Client: My site features a histidine on a late strand of the target, with two more histidines close by. The target is an HP0268 domain-containing protein from Helicobacter, and the binder is a helical minibinder.

Target sequence: MELKLAKNAHKSKVTTKTTCEDVLKKCTQGINIFYFDKENSHKDMQKACAFFQKAGHSTHLHEVRYGIDEESYIYELHII

Starting binder: MLSRKELIIKRLKKLLKKMTKKRDRRNVRRQIKILKEVSEKRAPKYFKMWVEYRYGDDKKLYKELMEILKQ

Modelled complex:
């Protein structure tokens, strides 16, 4: 399953993609907080949470407003 | 005697009492809930990482949050 990372990484305008499998690998390396673009549907974000829950992790997913624009948000996902 | 995780949570609750912006209060309440699920060993780095990602560009809140780690 592909996920779109939030665009602020490396000042890139190009959508950076990852997979649930890559995210899970990073969790084993001690990275537990991830930010995803609003272009990921809520349905896809819930499917990603189910993947991590099946792998034995607790997940907390919510929208965060970032910077100045209240109409812009990203997803913040904690995988514990 | 309080663990480092418990100290971070206690200090976050104290800061929360002083905070007035609804969005920031919600973020801190969420982080307190999440920190309770994080292991004692990982909690300080976890909190630091969250502060960097969420408040790295907010000089005032960044400083206040990072002081919680140093106390």
């Amino acid at each position: 399953m592909e996920l779109k990372l939030a665009k602020n990484a490396h000042k890139s305008k190009v959508t950076t993609k990852t997979t649930c499998e890559d995210v899970l690998k990073k969790c084993t390396q001690g990275i537990n907080i991830f930010y995803f673009d609003k272009e990921n549907s809520h349905k896809d974000m819930q499917k990603a949470c189910a993947f991590f829950q099946k792998a034995g992790h607790s997940t907390h997913l919510h929208e965060v407003r970032y910077g100045i624009d209240e109409e812009s948000y990203i997803y913040e996902l904690h995988i514990i | 005697m309080l663990s480092r995780k418990e100290l971070i949570i206690k200090r976050l609750k104290k800061l929360l009492k002083k905070m007035t912006k609804k969005r920031d209060r919600r973020n801190v309440r969420r982080q307190i809930k999440i920190l309770k699920e994080v292991s004692e060993k990982r909690a300080p780095k976890y909190f630091k990482m969250w502060v960097e990602y969420r408040y790295g560009d907010d000089k005032k809140l960044y400083k206040e949050l990072m002081e919680i780690l140093k106390q």

Consultant: That histidine is the target's His78, and the binder's second and third helices lie across the strands around it. Every structure and outcome here is computed, with nothing measured. Each substitution is in the binder, and each variant is compared with the incumbent, the best design so far.

Client: What about arginine 23 to isoleucine, tyrosine 46 to valine, tyrosine 53 to methionine and arginine 54 to tryptophan?

Consultant: Predicted binding is greatly reduced, with no dependable placement on the target. Originally Tyr46 hydrogen-bonds to target His78, Tyr53 meets target Tyr35, and both arginines reach target Arg65. With all four changed, none can be singled out.

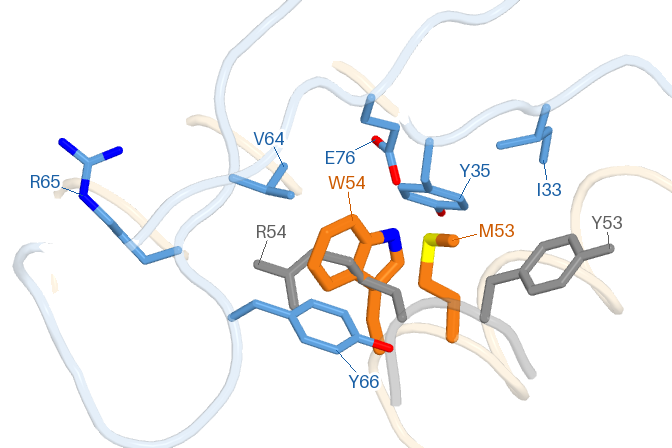
Arginine 54 to tryptophan and tyrosine 53 to methionine, overlaid on the earlier pose near target Tyr35 and Arg65, with old side chains gray, new ones orange and target residues blue. Dashes in these pictures mark polar contacts in a single prediction; the text counts only contacts that most of the models share.

Client: And tyrosine 46 to phenylalanine alone?

Consultant: It is a poorer predicted binder, and its position becomes uncertain. Tyr46 rests against target Asn32, Ile33 and His78. Phenylalanine keeps the ring but lacks the hydroxyl, so the hydrogen bond to His78 probably matters.

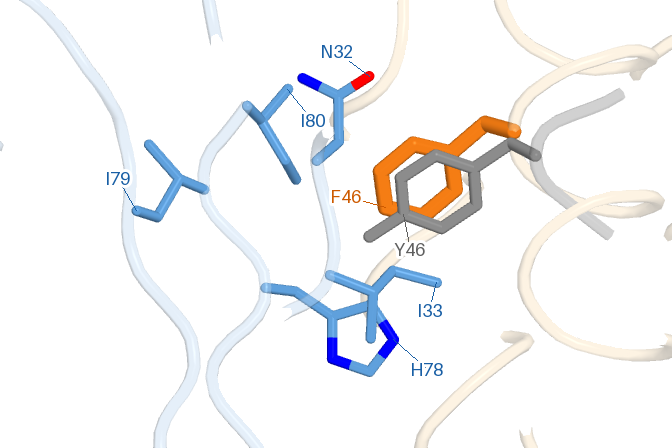
Tyrosine 46 to phenylalanine beside target Asn32, Ile33 and His78.

Client: Tyrosine 53 to leucine, in the third helix?

Consultant: Computed binding goes up sharply, making this the incumbent. Tyrosine touches only target Tyr35, while leucine also reaches Ile33. The binder's Trp50 now meets Ile33 too, though its Arg54 leaves target Val64. A compact nonpolar side chain seems to fit this hydrophobic patch more closely.

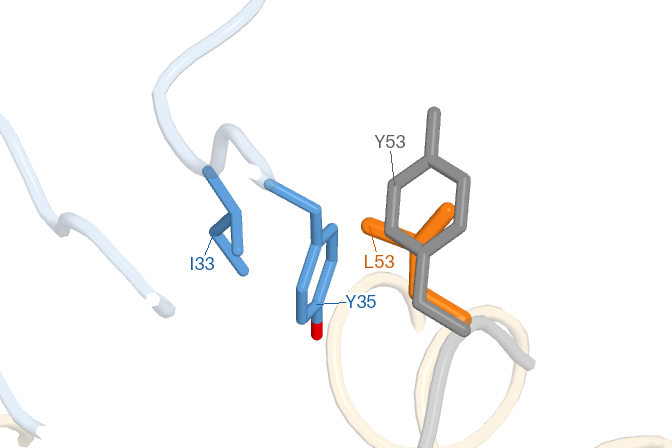
Tyrosine 53 to leucine beside target Ile33 and Tyr35.

Client: Lysine 33 to tyrosine, arginine 42 to histidine, tyrosine 46 to tryptophan and arginine 54 to lysine?

Consultant: That comes out far behind in the prediction, without a reliable docking. Lys33 only grazes target His60, but Arg42, Tyr46 and Arg54 hydrogen-bond to target Asn32, His78 and the Arg65 backbone, respectively. Shorter or bulkier replacements may miss those partners.

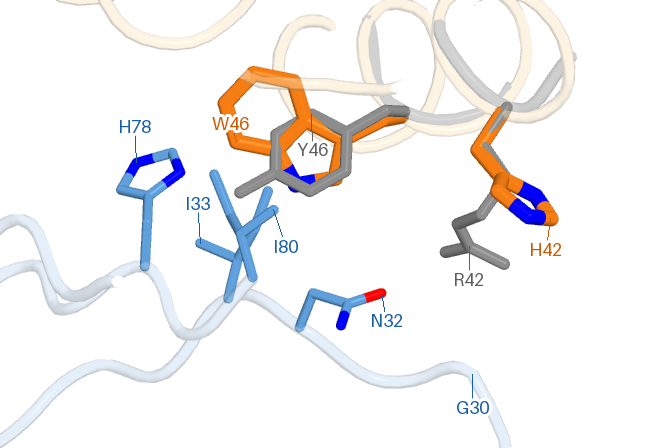
Tyrosine 46 to tryptophan and arginine 42 to histidine, overlaid on the earlier pose near target Asn32 and His78.

Client: Isoleucine 34 to valine, glutamate 37 to arginine, valine 38 to leucine and arginine 42 to glutamine?

Consultant: Predicted binding falls steeply, and no clear complex emerges. In the incumbent, Ile34 covers target His60 and His78, Glu37 hydrogen-bonds to His60, and Val38 meets target Ile80. Reversing the charge beside His60 is one plausible cause among several.

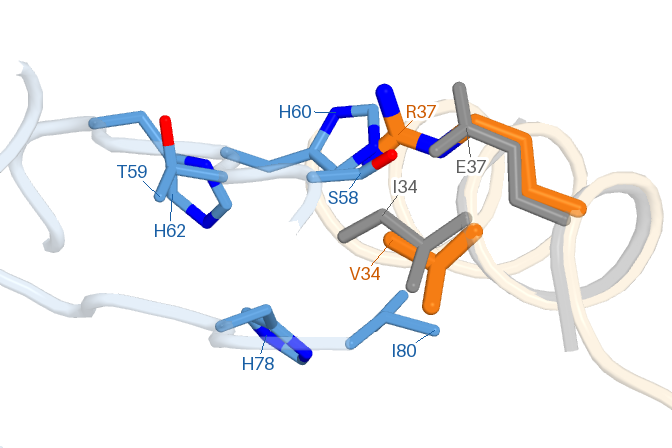
Isoleucine 34 to valine and glutamate 37 to arginine, overlaid on the earlier pose near target His60 and His78.

Client: Arginine 23 to threonine, arginine 30 to threonine, lysine 33 to tyrosine and arginine 54 to tryptophan?

Consultant: This is a much poorer predicted binder, with no settled orientation. Arg23, Arg30 and Arg54 hydrogen-bond to the target backbone at Gly67, Glu63 and Arg65, respectively. Threonine is probably too short to do likewise, and tryptophan lacks arginine's flexible reach.

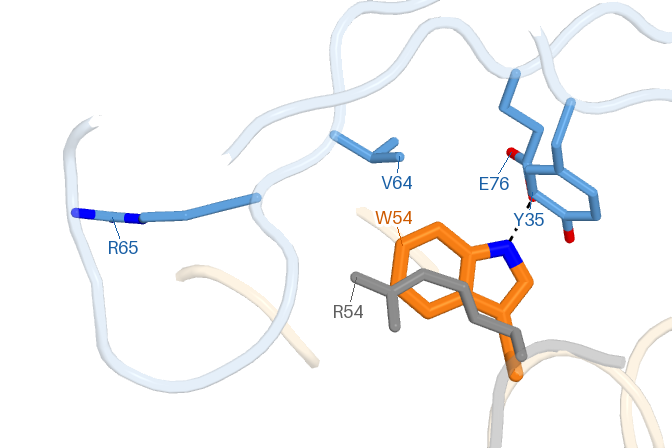
Arginine 54 to tryptophan near target Val64, Arg65 and Glu76.

Client: Asparagine 27 to tyrosine, arginine 30 to glutamine and tyrosine 46 to glutamine?

Consultant: Computed binding drops a long way, and the placement is unreliable. Asn27 merely brushes target Val64, but Arg30 lies against target His62 and Tyr46 against His78. Glutamine can hydrogen-bond, yet may lack the shape those sites need.

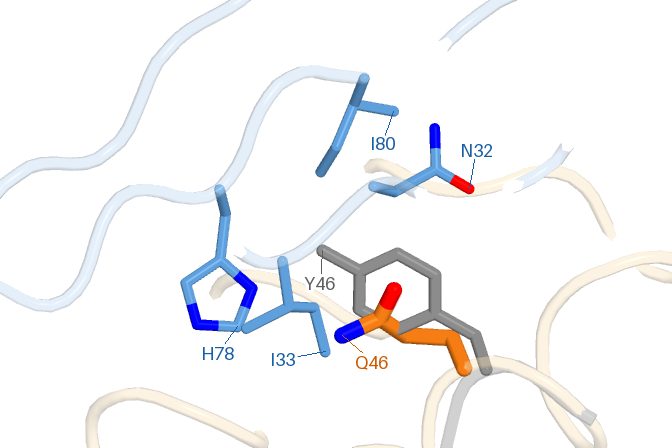
Tyrosine 46 to glutamine, overlaid on the earlier pose near target Ile33 and His78.

Client: Glutamate 37 to aspartate, methionine 49 to glutamine and glycine 56 to proline?

Consultant: Predicted binding is improved, and all three enter the incumbent. Asp37 keeps the hydrogen bond to target His60. Where methionine simply touches target Ile33, Gln49 hydrogen-bonds to the backbone of target Gly30, Asn32 and Ile33. Pro56 makes no lasting contact but might stiffen its loop. The binder's Arg54 gains a salt bridge to target Glu76, while its Arg23 and Arg30 lose their backbone bonds. This variant alone cannot assign the credit.

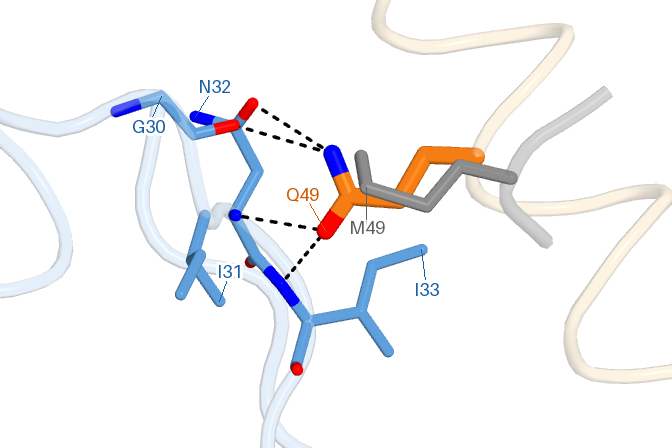
Methionine 49 to glutamine beside target Gly30, Ile31, Asn32 and Ile33.

Client: Isoleucine 34 to histidine, valine 38 to isoleucine, arginine 42 to tryptophan and arginine 54 to histidine?

Consultant: The set is expected to reduce affinity greatly. His34 gains a hydrogen bond to target His78 but loses Ile80, which Ile38 still touches. Trp42 meets target Gly30, and His54 trades the salt bridge with target Glu76 for a hydrogen bond. The new contacts apparently fail to repay the lost packing and charge pairing.

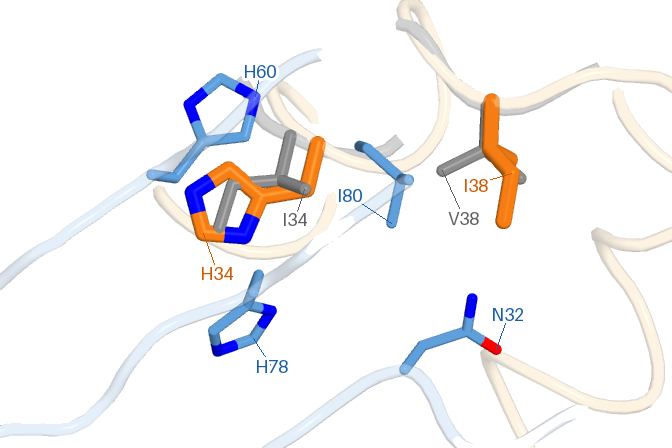
Isoleucine 34 to histidine and valine 38 to isoleucine near target His60, His78 and Ile80.

Client: Just arginine 30 to asparagine?

Consultant: It comes out behind in the prediction. Both side chains touch target His62, and the binder's Arg23 even regains its bond to target Gly67, so the contacts don't explain the decline. Arginine's length or charge may count.

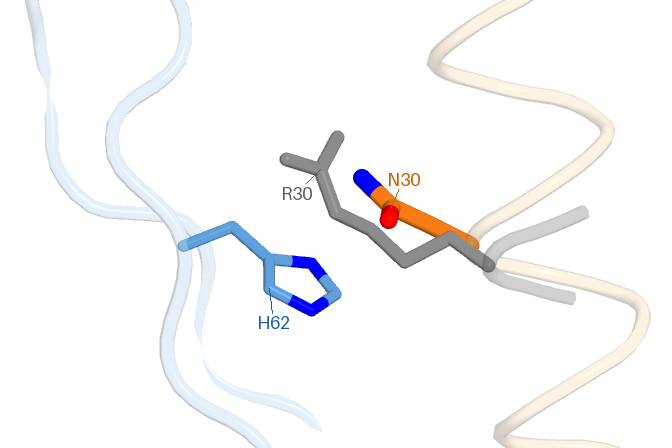
Arginine 30 to asparagine beside target His62.

Client: Arginine 23 to glycine, arginine 42 to glutamine and tyrosine 46 to alanine?

Consultant: Computed binding goes down heavily. The two arginines have only marginal contacts to lose, but Ala46 gives up target Asn32, His78 and Ile80 and scarcely reaches Ile33. The binder shifts, and its Gln49 loses some contacts. The missing ring is the likeliest cause, though it is not isolated.

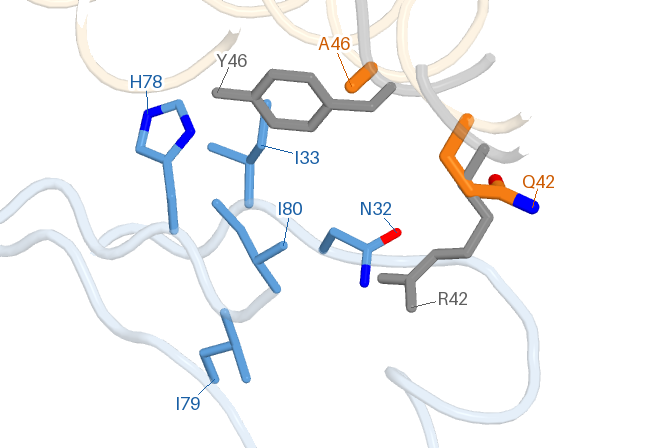
Tyrosine 46 to alanine and arginine 42 to glutamine near target Asn32, Ile33 and His78.

Client: Arginine 30 to histidine, aspartate 37 to glutamate, tyrosine 46 to phenylalanine and arginine 54 to tyrosine?

Consultant: Predicted binding is much reduced, leaving no trustworthy arrangement. Phenylalanine again cannot hydrogen-bond to target His78, and tyrosine cannot form a salt bridge with target Glu76. The changes facing target His62 and His60 may add to that.

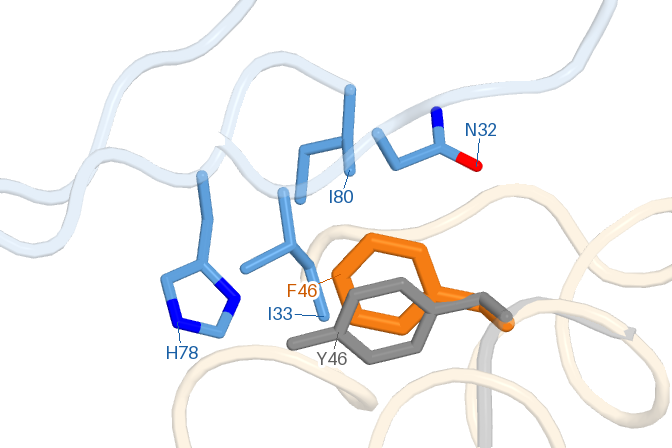
Tyrosine 46 to phenylalanine, overlaid on the earlier pose near target Ile33 and His78.

Client: Arginine 30 to glutamine, glutamine 31 to tyrosine, leucine 53 to asparagine and arginine 54 to glutamate?

Consultant: The result is a far poorer predicted binder. Gln30 adds a hydrogen bond to target His62, and Tyr31 finds no stable partner. Polar Asn53 loses target Ile33, while Glu54, despite bonding to target Tyr35, puts a negative charge beside target Glu76. Lost hydrophobic contact and repulsion plausibly both contribute.

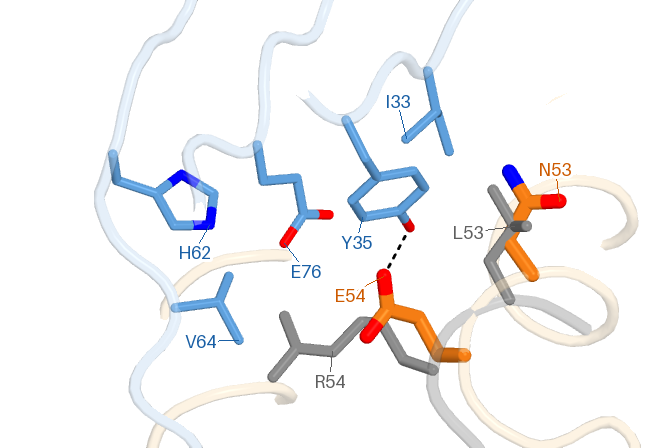
Arginine 54 to glutamate and leucine 53 to asparagine near target Ile33, Tyr35 and Glu76.

Client: Glutamine 49 to histidine?

Consultant: Predicted binding is essentially unchanged, so the incumbent stays. His49 loses all of glutamine's lasting contacts, but the binder's Arg23 and Arg30 recover their bonds to the target backbone, perhaps compensating.

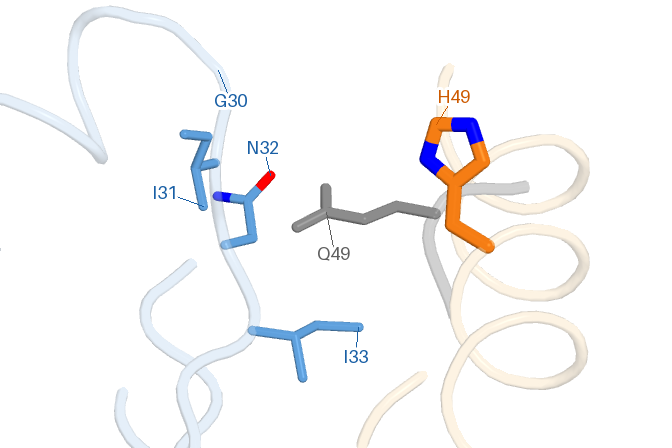
Glutamine 49 to histidine near target Gly30, Asn32 and Ile33.

Client: And glutamine 49 back to methionine?

Consultant: It comes out about level in the prediction, and Gln49 is retained. Methionine touches only target Ile33. The same arginine bonds return, and the salt bridge to target Glu76 goes. So the earlier gain probably owes more to the binder's Asp37, Pro56 or both than to glutamine's hydrogen bonds.

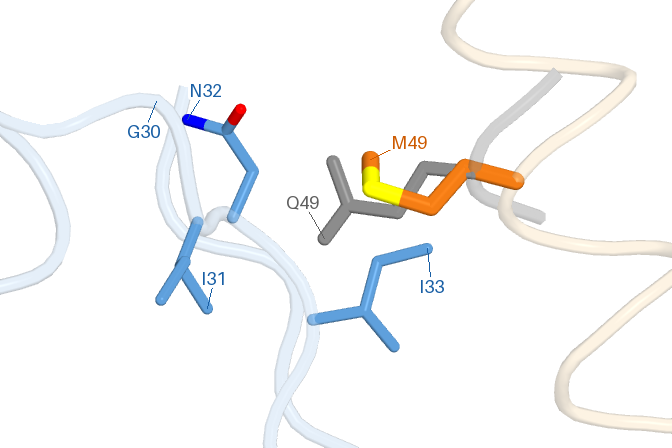
Glutamine 49 to methionine near target Gly30, Asn32 and Ile33.

Client: Asparagine 27 to alanine, valine 28 to serine, tyrosine 46 to histidine and glutamate 67 to alanine?

Consultant: These are expected to enhance affinity, and all are kept. His46 lets go of target Asn32 and Ile80 but still meets Ile33 and hydrogen-bonds to His78, as suits a polar ring. The other three positions have no lasting target contact before or after. The binder's Asp37 gains a bond to target Ser58, and its Arg30 one to the Glu63 backbone, while the Glu76 salt bridge disappears. No single substitution can claim the gain.

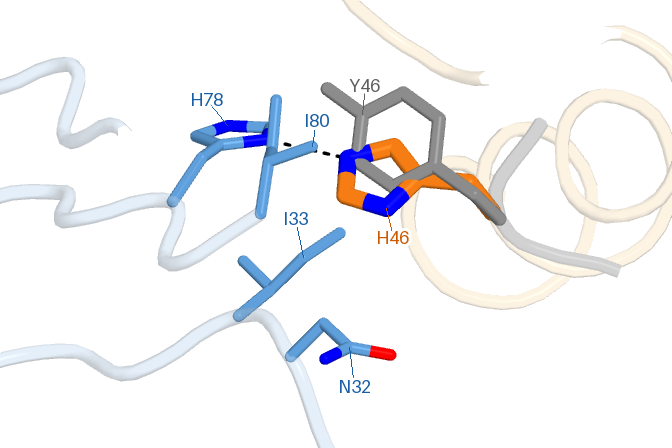
Tyrosine 46 to histidine near target Ile33 and His78.

Client: Which design is best overall?

Consultant: That last variant, a far better predicted binder than the start, with a confidently modelled interface.

Final binder: MLSRKELIIKRLKKLLKKMTKKRDRRASRRQIKILKDVSEKRAPKHFKQWVELRYPDDKKLYKELMAILKQ

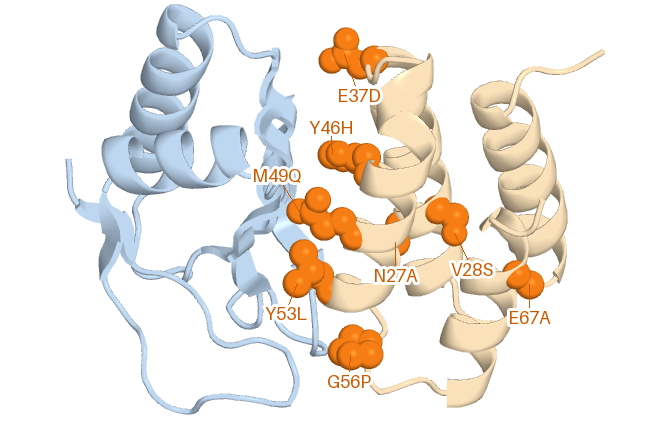
The final complex, with the target pale blue, the binder pale orange and side chains that differ from the start as orange spheres.

Client: So what does this target want?

Consultant: The predictions favor a hydrogen-bonding ring, tyrosine or histidine, at binder position 46 against target His78, and leucine at 53 over target Ile33 and Tyr35. They favor arginine at 30 beside target His62. The best design also has an acidic side chain at 37 for target His60 and Ser58, nonpolar Ile34 and Val38 over target His60, His78 and Ile80, and long arginines at 23 and 54 along target Val64 to Gly67, though these are varied only in combination. Position 49 accepts glutamine, histidine or methionine.

Avoid phenylalanine at 46 and asparagine at 30. On the weaker evidence of combined substitutions, also avoid a small side chain at 46, a polar one at 53, a positive charge at 37 and a negative charge facing target Glu76.